The surface covered by this binder was a stretch of beta strands and their adjoining loops, where methionine, valine, isoleucine, proline and tyrosine side chains lay among glutamines, asparagines and an arginine. It belonged to the large ribosomal subunit protein bL21 from Gammaproteobacteria.

The target sequence was: MYAVFQSGGKQHRVSVGQTVRLEKLDVEIGKTINFEKVMMVAKNNNVHIGQPFIKDIKIIAEVLTHGRSHKVMILKFRRRKHFRKQRGHRQCFTEVKIIGVHGLIGV

The starting design, a helical minibinder of 66 residues, was: SEYERRLRRVKRIMRRLIRRLRRSGSKEFQAIGRKLREVLRDNADDAEVLEEVLPQVILVVEDEEQ

Every structure and binding outcome I describe was computed, not measured. A script chose the substitutions, and each variant was built on and compared with the best design so far, which I call the incumbent.

The first variant was K35S, in the binder's second helix, where the lysine lay against the target's V47 and I49. Its predicted grip was no tighter or looser than before. Serine kept both contacts and hydrogen-bonded to the backbone of V47, perhaps compensating for its shorter reach. The starting design stayed.

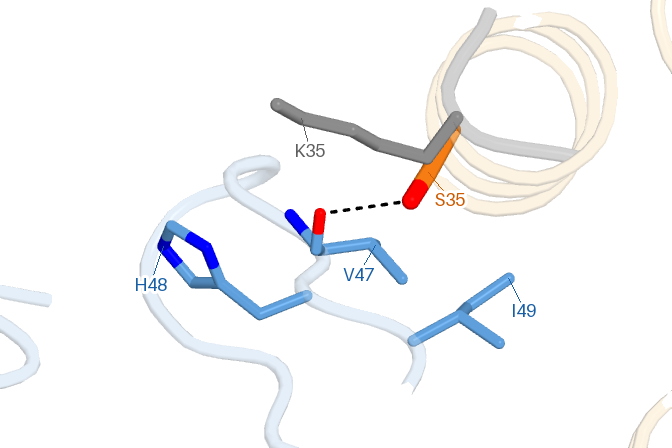
K35S beside target V47, H48 and I49, with the old side chain in gray, the new one in orange and target residues in blue. Each close-up shows one of several predicted models, with close polar atoms joined by dashes; the description keeps to bonds found in a majority of the models.

I32M changed a second-helix isoleucine that rested on the target's M40 and V47. The way I read the prediction, it was a loss for binding. The binder could no longer be placed reliably, so I could only infer that this design depended on the firm fit of a branched side chain. Isoleucine was kept.

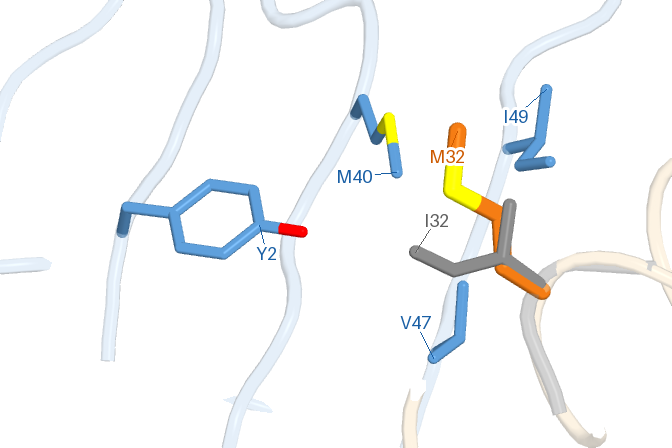
I32M, laid onto the earlier design's pose, with target Y2, M40, V47 and I49.

I32M/V60P/D63S/E64A combined that substitution with three in the third helix, where V60 touched the target's Y2 and M40, and D63 and E64 formed salt bridges with its R13. Once these were made, the modelled binder held on more loosely than the incumbent, and its position was uncertain. Proline can disrupt a helix, and both acidic partners of R13 were gone, but I could not divide the blame. The set was dropped.

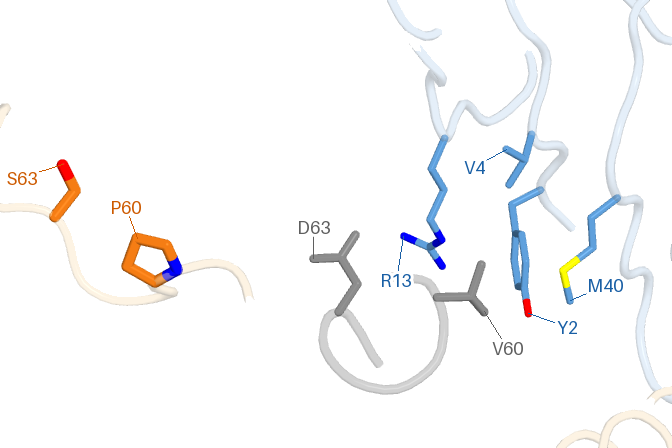
V60P and D63S, laid onto the earlier design's pose, with target Y2, V4, R13 and M40.

Y3E altered a first-helix tyrosine that had no lasting contact with the target. After it, the binder showed a loss in predicted affinity. No dependable arrangement emerged, and the contacts did not explain why; possibly the tyrosine supported the binder's own fold. It remained in place.

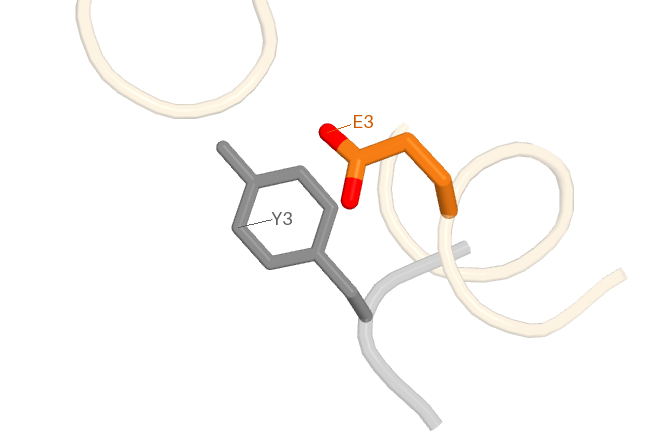
Y3E, with no target residue near enough to be drawn.

K27T replaced a second-helix lysine that only grazed the target's N45. Swapping it in left an about equally good binder in the prediction. That suited a peripheral position, although the variant's placement was doubtful, and it was not adopted.

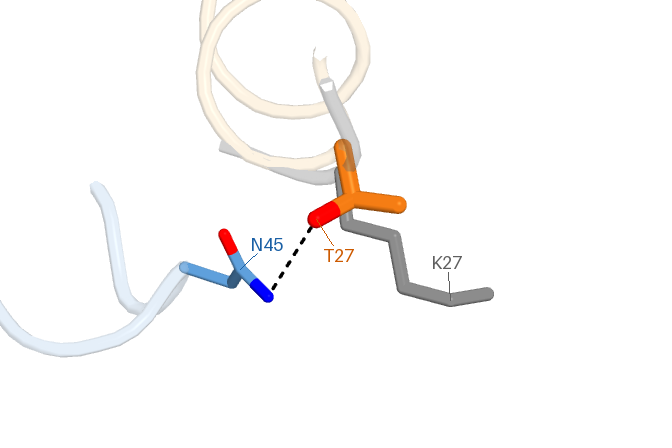
K27T near target N45.

D42S, farther along that helix, changed an aspartate in faint contact with the target's Q51. This variant's computed grip was looser than before. It had no well-defined position on the target, and so faint a contact hardly accounted for the loss. The incumbent stood.

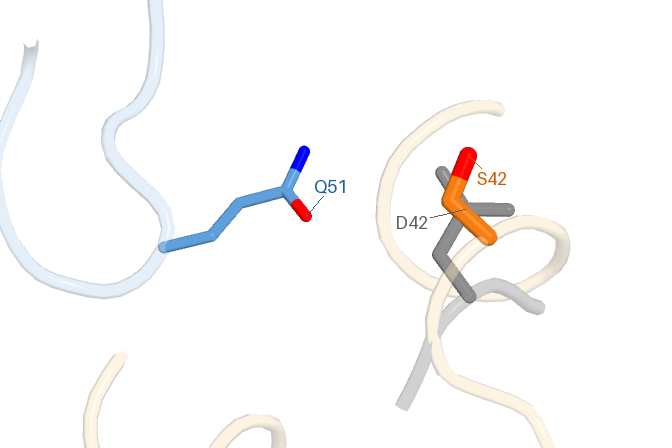
D42S near target Q51.

L36F/Q56F/L59H/V60I spanned both contacting helices. The binder's L36 and L59 brushed the target's I49 and R13 respectively, while Q56 leaned on target M39, and V60 on target Y2 and M40. As I saw it, the set was a predicted loss for binding. The modelled complex was unreliable. Two new phenylalanines may have crowded the interface, but neither was tested alone, and nothing was carried forward.

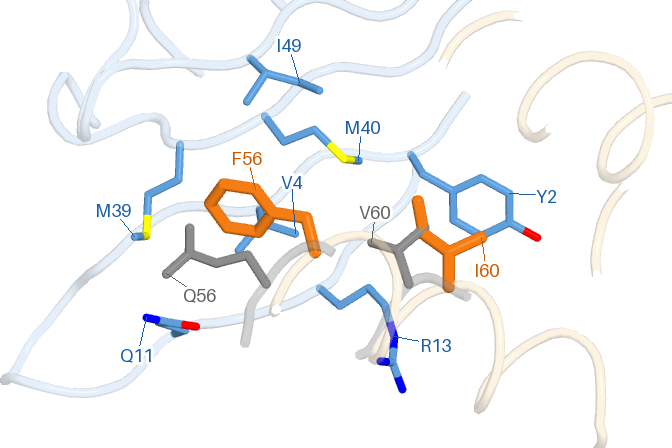
Q56F and V60I with target Y2, V4, Q11, R13, M39, M40 and I49.

D42Q returned to the aspartate at the fringe of the target's Q51. Once it was made, the binder was expected to grip more loosely than the incumbent. Again its placement was unclear. Since a short and a long neutral replacement both fared worse, I suspected that aspartate's charge or its local role in the helix mattered. D42 stayed.

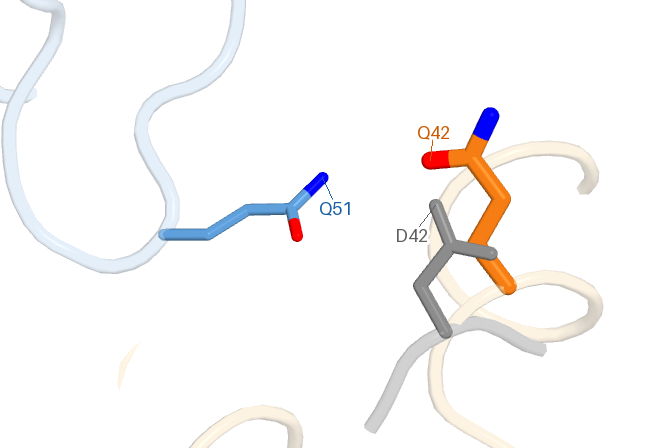
D42Q near target Q51.

Q56A changed the third-helix glutamine that lay against the target's M39. After it, the binder showed a large gain in predicted affinity, and this variant became the incumbent. Alanine still touched M39, while the binder's V49 and V53 gained contacts with target P52, and its L59 with target H12. My inference was that a small, helix-favoring side chain let the whole helix settle onto the target, without burying a polar amide against methionine. That also fitted the poorer showing of the set containing Q56F.

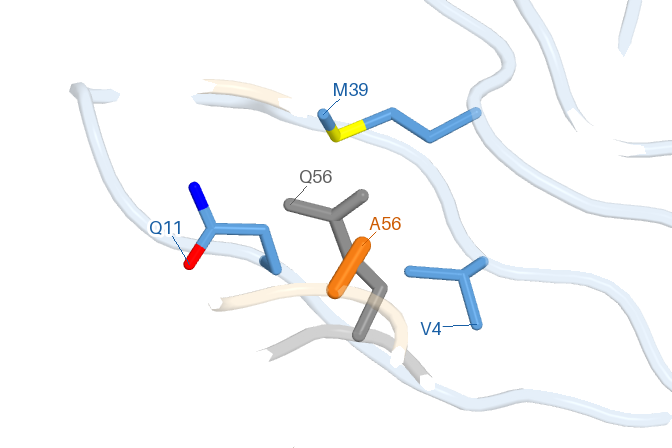
Q56A with target V4, Q11 and M39.

E28M replaced a second-helix glutamate that both touched and hydrogen-bonded to the target's Y2. Swapping it in left a weaker binder by computation. Methionine reached target Y2 and A42, but the hydrogen bond disappeared, as did the salt bridge from binder E64 to target R13 and some packing along the third helix. New contacts from A56 to target V4 and Q11 apparently did not repay those losses. Glutamate was retained.

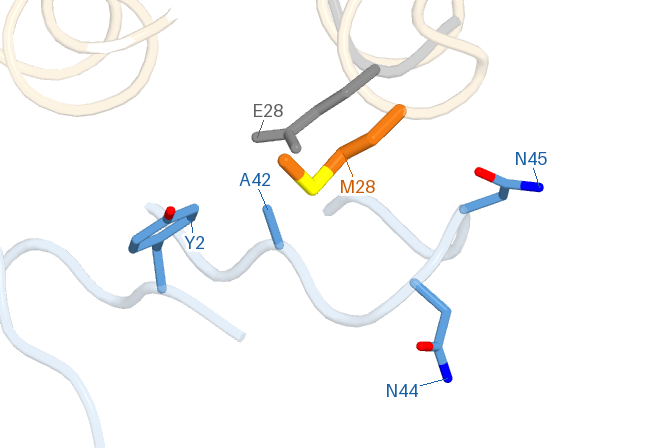
E28M with target Y2, A42, N44 and N45.

E52Q altered a third-helix glutamate that sat against the target's P52 and hydrogen-bonded to its Q6. The variant's modelled grip was much the same as before. Glutamine kept the proline contact without the hydrogen bond, suggesting that neither this bond nor the charge contributed much. The incumbent was unchanged.

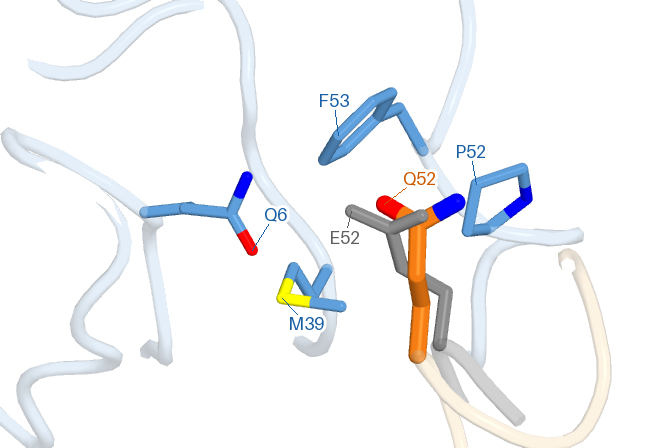
E52Q with target Q6, M39, P52 and F53.

V49H/E52Q/V53Q/E64W added three more third-helix changes to that one. V49 had touched the target's Q51 and P52, V53 had touched P52, and E64 had paired with target R13. To my eye, the prediction was a large loss for binding. H49 kept its neighbors, but Q53 traded the proline for a hydrogen bond to the backbone of target G50, and W64 found no steady partner. The binder's E28 also lost its bond to target Y2. Giving up nonpolar packing and a salt bridge together seemed a likely cause, and the set was discarded.

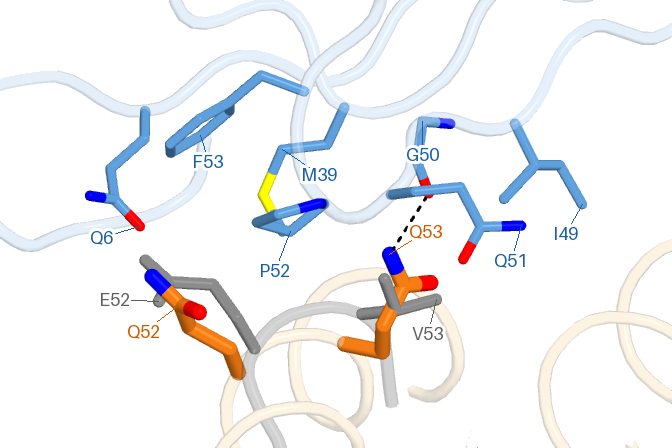
V53Q and E52Q with target Q6, M39, I49, G50, Q51, P52 and F53.

R20M/K27G/P55G/D63S involved all three helices. R20 had no persistent target contact, K27 and P55 skimmed the target's N45 and Q11 respectively, and D63 made a salt bridge with its R13. Once these were made, the binder was predicted to grip more tightly, and all four entered the incumbent. S63 still touched R13, G27 still skimmed N45, and M20 and G55 made no steady contact. The binder's A56 now also reached target M40, while its V39 left target I49. Removing a proline may have relaxed the third helix, but no variant isolated that effect.

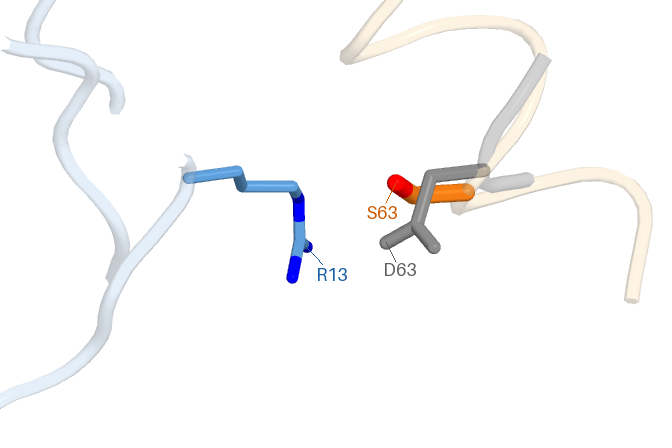
D63S beside target R13.

E52Q was then made in this new incumbent, where the glutamate again met the target's Q6 and P52. After it, the binder showed rough parity in predicted affinity. As before, the proline contact survived and the hydrogen bond appeared dispensable. E52 stayed.

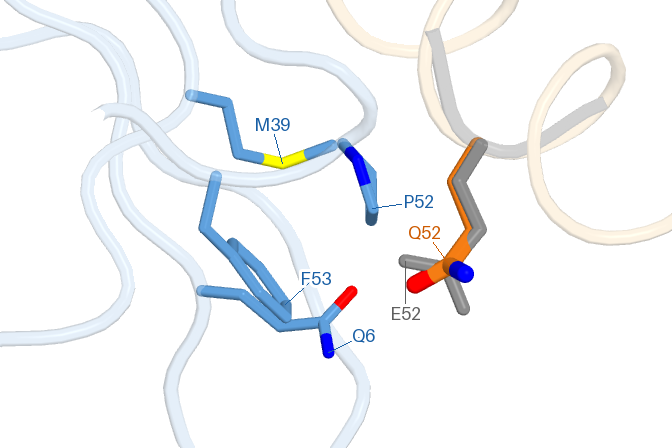
E52Q with target Q6, M39, P52 and F53.

I32M also came round again, with the isoleucine still resting on the target's M40 and V47. Swapping it in left an about equally good binder in the model. Methionine held both contacts, while the binder's V39 regained target I49 and its V57 reached target M40. The same substitution had hurt the starting design, so perhaps a better-seated interface could tolerate a more flexible side chain. It was not carried forward.

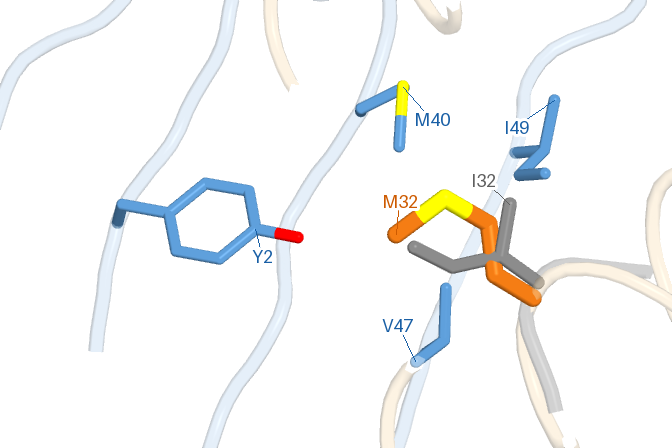
I32M with target Y2, M40, V47 and I49.

In L36F/E52G/V53I/L59R, the old L36 had lightly touched the target's I49. E52 had met target Q6 and P52, V53 had met P52, and L59 had lain across target Q11, H12 and R13. This variant's predicted grip was far looser than before. I53 reached target M39, I49 and P52, but G52 lost both former partners, and R59 exchanged the leucine's packing for a hydrogen bond to the backbone of Q11. Glycine may have destabilized the helix, and arginine may have been repelled by R13. Whatever the cause, new contacts did not rescue the set, and it was dropped.

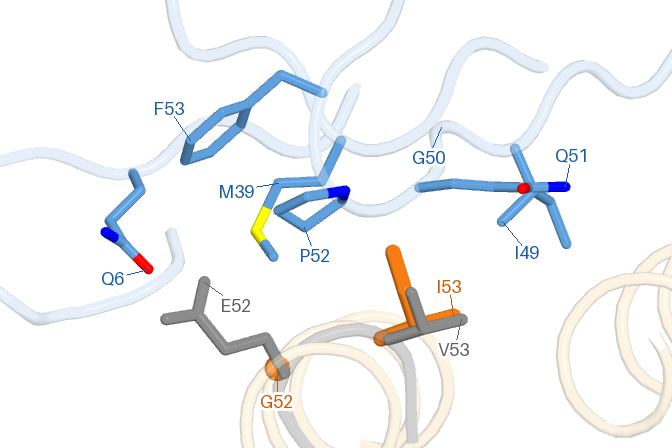
V53I and E52G with target Q6, M39, I49, G50, Q51, P52 and F53.

The best design overall therefore carried R20M/K27G/P55G/Q56A/D63S. It was predicted to bind far better than the start, with a confidently modelled interface.

Its sequence was: SEYERRLRRVKRIMRRLIRMLRRSGSGEFQAIGRKLREVLRDNADDAEVLEEVLGAVILVVESEEQ

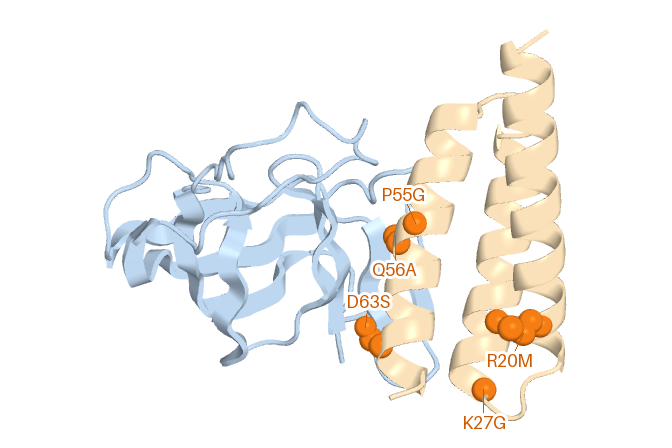
The final complex, with the target in pale blue, the binder in pale orange and side chains that differ from the start as orange spheres.

So what did this target want? The predictions favored a close-fitting nonpolar center, most clearly a small alanine at binder position 56, against target M39 and M40. Around it, medium-sized hydrophobic side chains carried the interface: binder I32 on target M40 and V47, V60 on target Y2 and M40, V49 and V53 on target P52, and L59 along target Q11 to R13. Polar partners lined the edge, with binder E28 bonding to target Y2, N43 to target Q51, and E64 to target R13.

The predictions tolerated serine at binder position 35, glutamine at 52 and, in the improved design only, methionine at 32, and the best design did without an acid at 63. They favored keeping the binder's Y3 and D42 despite little or no target contact. They went against methionine at 28 and, with the caution owed to grouped substitutions, against bulk at 56, proline at 60, glycine at 52, and polar or charged replacements at 49, 53 and 59.